The target was a DUF910 family protein.

Target sequence: MKNFYDVQQLLKRFGHFLYMGDRMLDMEMMETEIKELYLSGLITKEEMHEALLVIRNEMVQEKKKRMKSRGLK

Starting nanobody, numbered sequentially along the chain: QVQLVESGGGLVQPGGSLRLSCAASGFTFEDSIMNWVRQPPGKGLEWVSGISSSGSITMYADSVEGRFTIIRDNDKKMVYLQMTSLKTEDTAVYYCARENILAFSGELGSLDVEGQGTQVTVSS

Predicted complex (target, then binder):
Amino acid sequence: MKNFYDVQQLLKRFGHFLYMGDRMLDMEMMETEIKELYLSGLITKEEMHEALLVIRNEMVQEKKKRMKSRGLK
Amino acid sequence: QVQLVESGGGLVQPGGSLRLSCAASGFTFEDSIMNWVRQPPGKGLEWVSGISSSGSITMYADSVEGRFTIIRDNDKKMVYLQMTSLKTEDTAVYYCARENILAFSGELGSLDVEGQGTQVTVSS
Repeated sequence: MKNFYDVQQLLKRFGHFLYMGDRMLDMEMMETEIKELYLSGLITKEEMHEALLVIRNEMVQEKKKRMKSRGLK
Repeated sequence: QVQLVESGGGLVQPGGSLRLSCAASGFTFEDSIMNWVRQPPGKGLEWVSGISSSGSITMYADSVEGRFTIIRDNDKKMVYLQMTSLKTEDTAVYYCARENILAFSGELGSLDVEGQGTQVTVSS
């Protein structure tokens, strides 16, 4: 699992398709769903770790994009 | 109980290098994702890097990608941050943090920052 798309595809395989219209909210829900999959025994600990780190990195990038958009001058 | 003790910070010039260390105790270190976060002067915490429990997966914020390397030693219960090509914008207090899997909040709220941190100052 290498990128955010791979995490989305993983969640889609388990019937988790997130679109709340806000990428930060979507990613917060994705973290919760990944943890739930692990706690339910549906993914391994390493799969959960990979997904959480990928999501964490994507959240950081989204936060930076939002700050740049506000400071366009 | 849970203790995270950061060290290795200091004053360096731009382009310099430092290696930060984090000694962990009081939890099952080898089962945890470990992270580095930093707090620049007058700003909130920002995530820097993370490493999976086995060390097989590493992730970096874009601002440090290619310059910083996260490493762990599960036998010694240590995590390290090797920093190179340091910039003035890297000036911050650096903390190591473990991932709290049972916390269902997103963002940095699920990271347990327990230590005092270690100051890194990059100045000419």

All structures and effects described here came from computation, not from experiment.

The design carrying I33->L and E107->F had far higher predicted affinity than the starting nanobody and became the working design. Binder L33 lay against target H49, L52 and L53, as isoleucine had. Binder E107 had rested on target M24, whereas F107 met M59, V60 and K63 and formed a backbone hydrogen bond to R56. Better nonpolar fit at either position could have contributed, but the paired substitutions could not be credited separately.

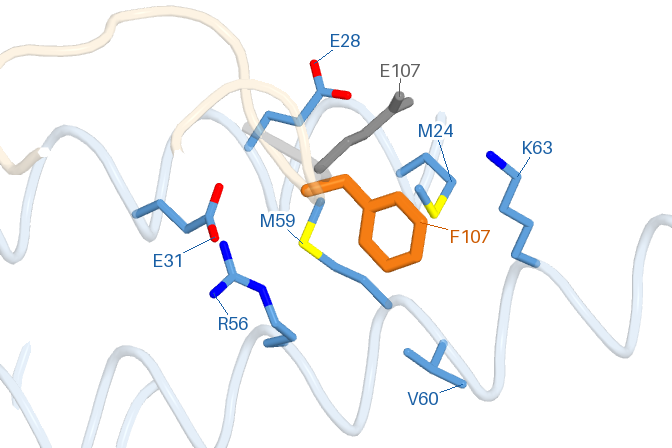
E107->F, with the old side chain gray, the new one orange, and target residues, including M24, R56, M59, V60 and K63, blue. In every panel, a dashed line is a polar contact in that particular model; some don't hold up in repeat predictions, and the text doesn't count them.

Introducing I57->F and M59->T left predicted binding about steady, and the working design was kept. Binder F57 reached beyond target E50 to L53 and V54, while the shorter T59 retained L53 but lost V54 and N57. A gain at one position may have offset a loss at the other.

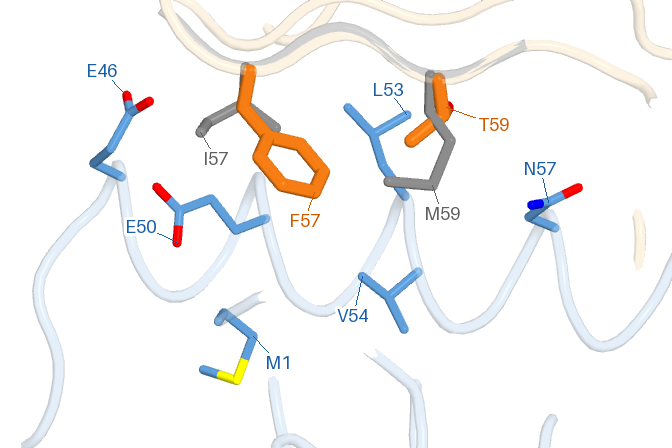
I57->F and M59->T beside target E50, L53, V54 and N57.

In the model, S52->G appeared to leave the nanobody no better or worse at binding, and it was not adopted. Binder S52 had hydrogen-bonded to target E46 and leaned on H49, whereas glycine only grazed the target. Binder S54 also lost its bond to E46, although S53 gained contact with target K45. The serine side chain therefore seemed dispensable.

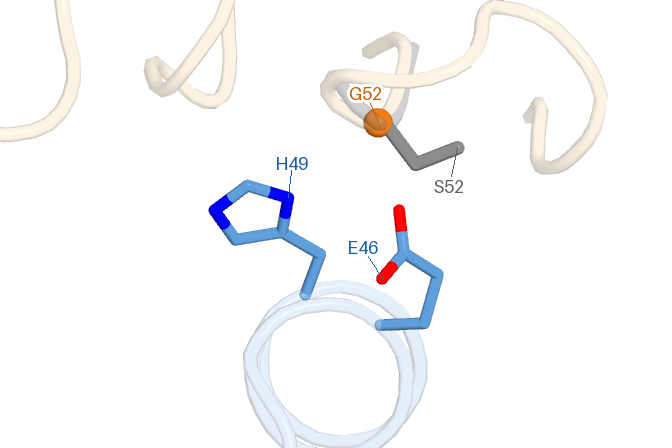
S52->G beside target E46 and H49.

With G50->K and S52->N, binding was expected to be severely compromised. Binder G50 had lain just within reach of target L53, and S52 had bonded to E46. The design could not be placed reliably on the target, so its new contacts were unknown. Crowding by a long, charged lysine in place of glycine was one plausible cause.

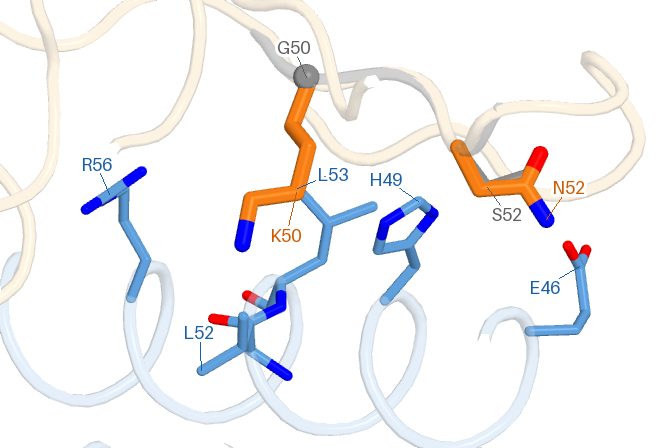
G50->K and S52->N, laid onto the working design's pose, near target E46, H49 and L53.

Predicted affinity for the design with L33->T and M59->V was far below that of the working design. Binder L33 had covered target H49, L52 and L53, and M59 had covered L53, V54 and N57. No dependable binding arrangement emerged. The shorter, beta-branched replacements may have left this largely nonpolar surface poorly covered.

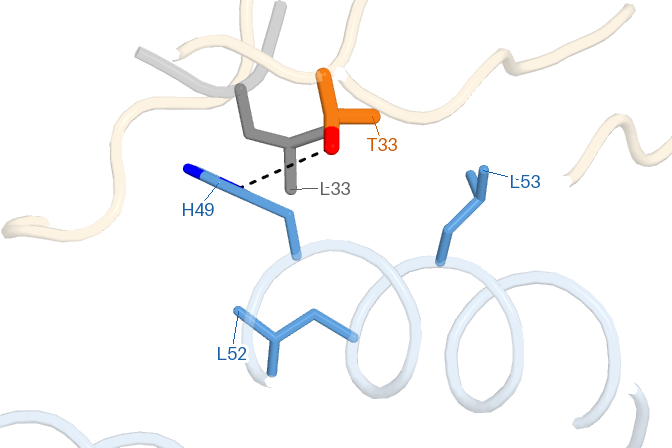
L33->T beside target H49, L52 and L53.

When S32->T was introduced, computed binding held roughly steady, and serine was retained. Either binder residue only brushed target H49, which suggested a peripheral position with room for a methyl group. Elsewhere, binder I101 and S105 gained contacts with target K35, while F107 touched M24 and lost its backbone bond to R56.

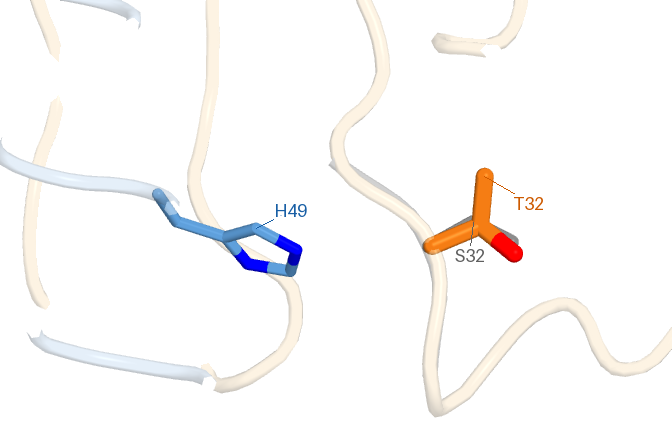
S32->T beside target H49.

The substitutions S56->P and M59->T left the modelled nanobody much worse at binding. Proline, lacking a hydroxyl, gave up the bond from binder S56 to target E46, and binder S52 and S54 lost theirs too. T59 again fell short of target V54 and N57. Disruption of the serine-rich loop probably added to the loss of packing, although the effects were not separated.

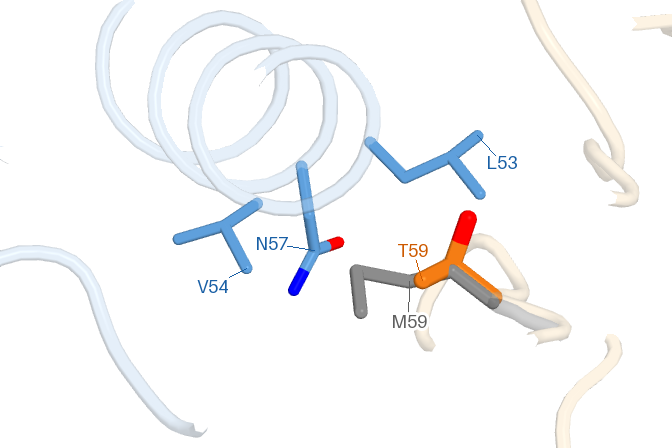
M59->T beside target L53, V54 and N57.

Making L33->Q and I51->M was predicted to compromise binding. Binder Q33 formed hydrogen bonds to target R56 and the backbone of H49, but lost leucine's contact with L52. Binder position 51 scarcely reached target L53 before or after. The new polar bonds may not have repaid the cost of removing an amide from water, though an effect of methionine could not be excluded.

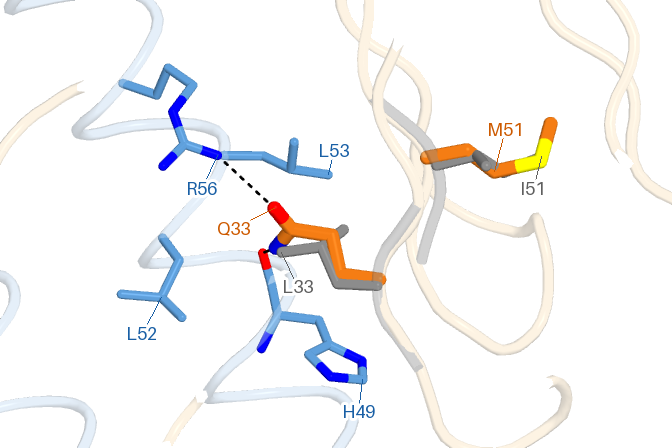
L33->Q and I51->M near target H49, L52, L53 and R56.

The design with D31->E and S54->T was similar to the working design in predicted affinity and did not replace it. Binder E31 preserved the salt bridge with target K45, and T54 preserved the hydrogen bond to E46. Both sites apparently tolerated a slightly larger residue bearing the same functional group.

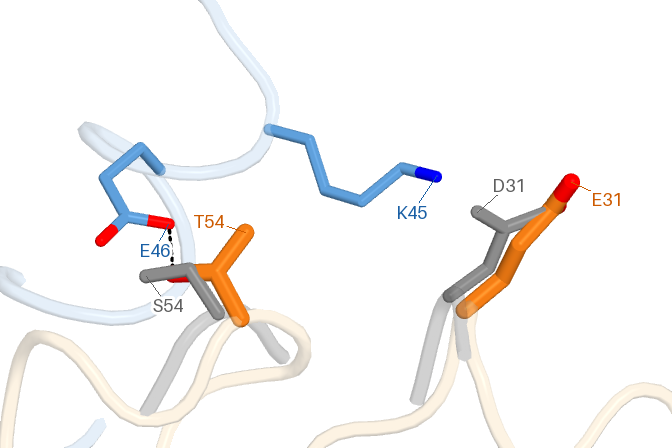
D31->E and S54->T beside target K45 and E46.

Introducing I51->T and S52->E loosened predicted binding. Binder position 51 remained marginal to the interface. E52 kept contact with target H49, but the bonds from binder positions 52, 54 and 56 to target E46 disappeared, as did that from S53 to H49. Repulsion between the new carboxylate and E46 was a likely explanation.

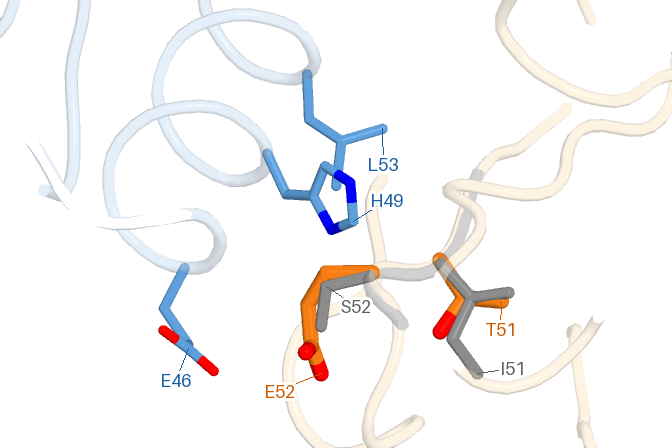
I51->T and S52->E near target E46, H49 and L53.

In the model, S52->I seemed to make the nanobody neither better nor worse at binding, and it was not carried forward. Isoleucine lay against target E46 and H49, while the bonds from binder positions 52 and 54 to E46 were lost. As with glycine, the bond from binder S56 survived, which may have been enough.

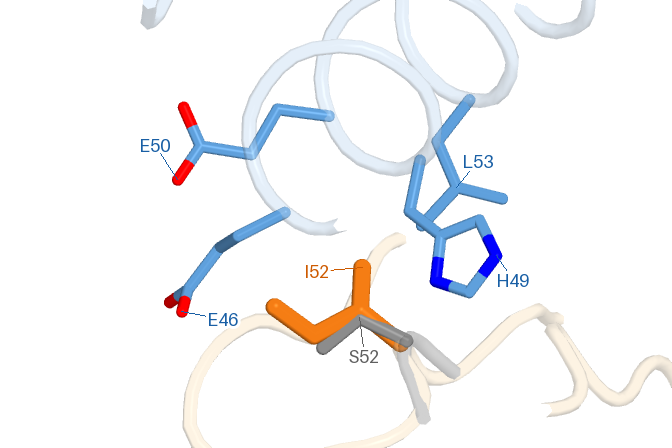
S52->I beside target E46, H49, E50 and L53.

With I57->F alone, binding was predicted to improve, and this became the working design. Binder I57 had rested only on target E50, whereas the broader aromatic ring also covered L53 and V54, probably burying more nonpolar surface. The same substitution had brought no net gain alongside M59->T, implying that losing methionine had cancelled its benefit.

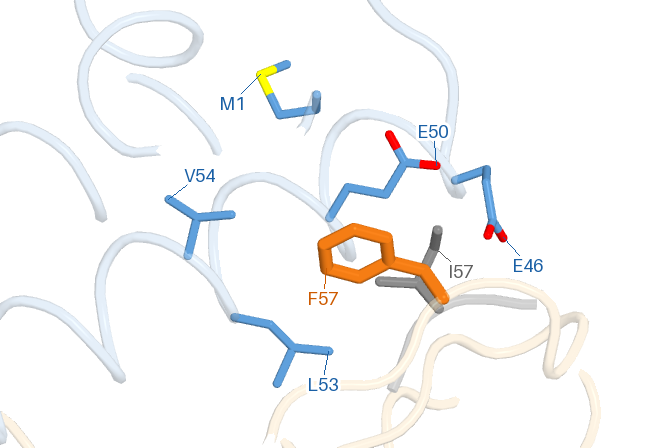
I57->F beside target E50, L53 and V54.

The F57->W design had lower predicted affinity than the new working design. Tryptophan retained target E50 and L53 and reached M1 and K2, but lost V54. The larger ring apparently fitted this helical surface less well, and contact with the target's N-terminus did not compensate.

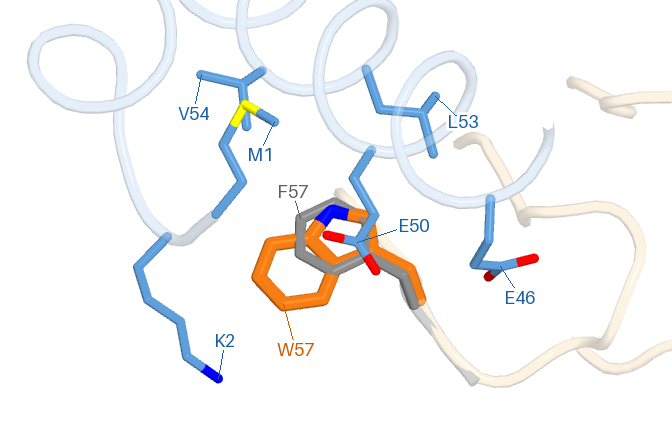
F57->W near target M1, K2, E50, L53 and V54.

Introducing D31->R and L33->Y gave far looser computed binding, with no trustworthy placement on the target. Binder D31 had paired with target K45, so arginine would have brought like charges together. Tyrosine may also have been too bulky for the site that binder L33 occupied against target H49, L52 and L53. Either substitution could have been responsible.

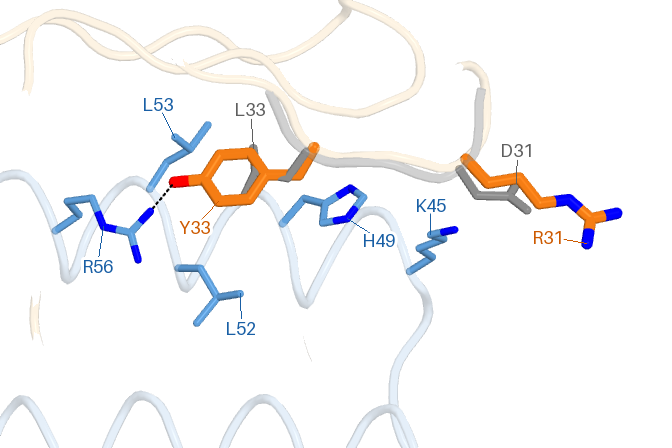
D31->R and L33->Y near target K45, H49, L52 and L53.

As modelled, G50->D and S110->G left the nanobody much worse at binding. Binder G50 had skirted target L53, and S110 had hydrogen-bonded to R56. The new complex was too uncertain to interpret, but aspartate may have forced a charge against nonpolar L53, while glycine removed a hydroxyl near R56.

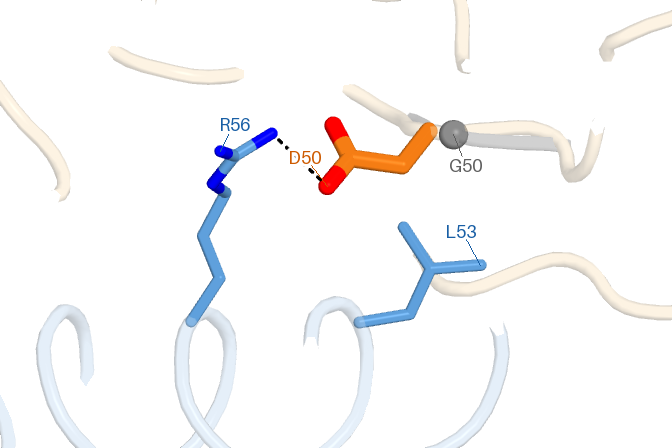
G50->D near target L53 and R56.

With E99->M and G106->R, binding was expected to suffer greatly. Neutral M99 could not maintain the binder's salt bridge with target R56, and binder N35 also lost its hydrogen bond to that arginine. Binder position 106 hardly met target E28 in either form, so the lost charge pair seemed the likelier cause.

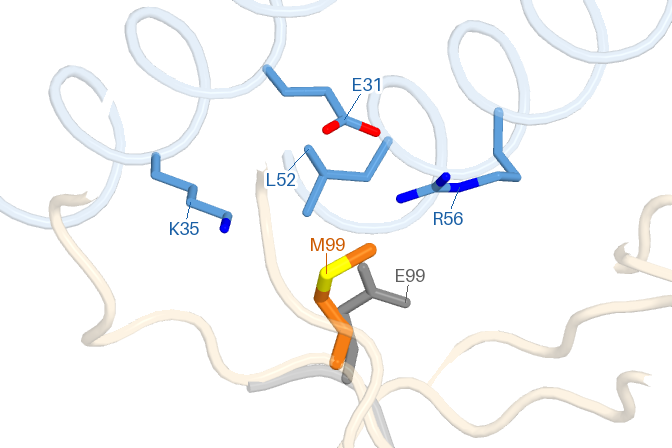
E99->M near target E31, K35, L52 and R56.

Predicted affinity for the E99->Q design was lower than that of the working design. Glutamine touched target L52 and exchanged the salt bridge with R56 for a hydrogen bond, while binder N35 and the F107 backbone lost their bonds to R56. Because glutamine is close to glutamate in size, this single substitution pointed to the importance of the negative charge.

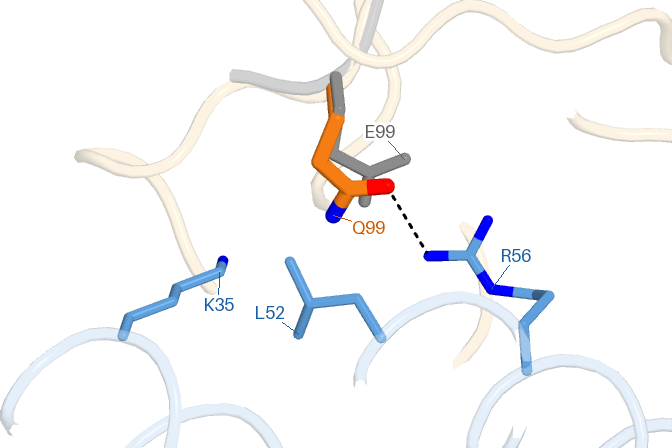
E99->Q near target K35, L52 and R56.

Introducing L102->R and F107->E kept predicted binding about steady, and the working design stood. Binder position 102 only skimmed target L39 with either residue. E107 retained the backbone bond to target R56 and the contacts with M59 and V60, and formed a salt bridge with K63 where the ring had packed. An aromatic residue thus seemed unnecessary here, hinting that I33->L had mattered in the first design, although it was never tested alone.

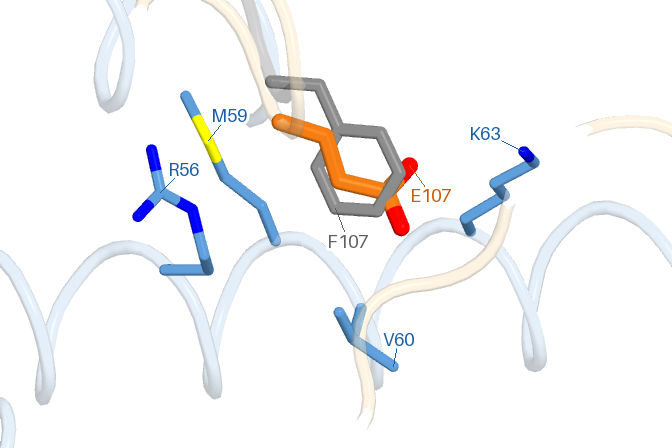
F107->E beside target R56, M59, V60 and K63.

The best design overall carried I33->L, I57->F and E107->F. It ranked far above the starting nanobody in predicted binding, and its interface was modelled with moderate confidence.

Final sequence: QVQLVESGGGLVQPGGSLRLSCAASGFTFEDSLMNWVRQPPGKGLEWVSGISSSGSFTMYADSVEGRFTIIRDNDKKMVYLQMTSLKTEDTAVYYCARENILAFSGFLGSLDVEGQGTQVTVSS

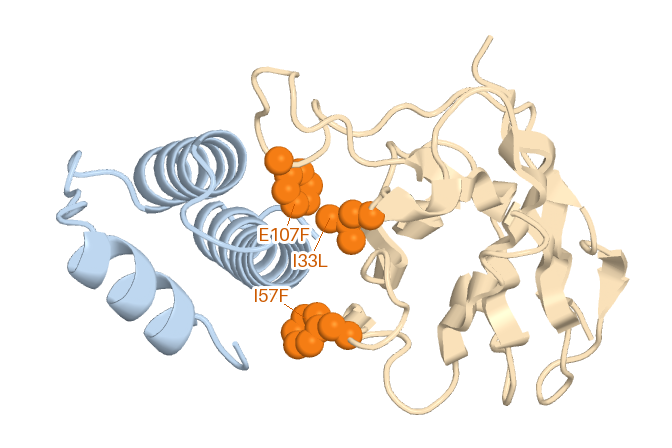
The whole final complex, with the target pale blue, the binder pale orange, and the substituted side chains L33, F57 and F107 as orange spheres.

The predictions favored a binder that covered the target's helical surface from H49 to N57 with well-fitted nonpolar side chains: leucine at binder position 33, phenylalanine at 57 and methionine at 59. They also favored a negative charge at binder position 99 facing target R56, supported by hydrogen bonds from binder N35 and S110. An acidic residue at binder position 31 suited target K45, and small hydroxyl-bearing residues at 54 and 56 suited target E46. Binder positions 32, 52, 102 and 107 allowed some variety.

The clearest things to avoid, according to the predictions, were neutralizing binder E99, enlarging F57 to tryptophan and shortening M59 to threonine. Paired substitutions argued, less directly, against polar or bulky residues at 33, a positive charge at 31, a negative charge at 52, proline at 56 and a charged side chain in place of G50.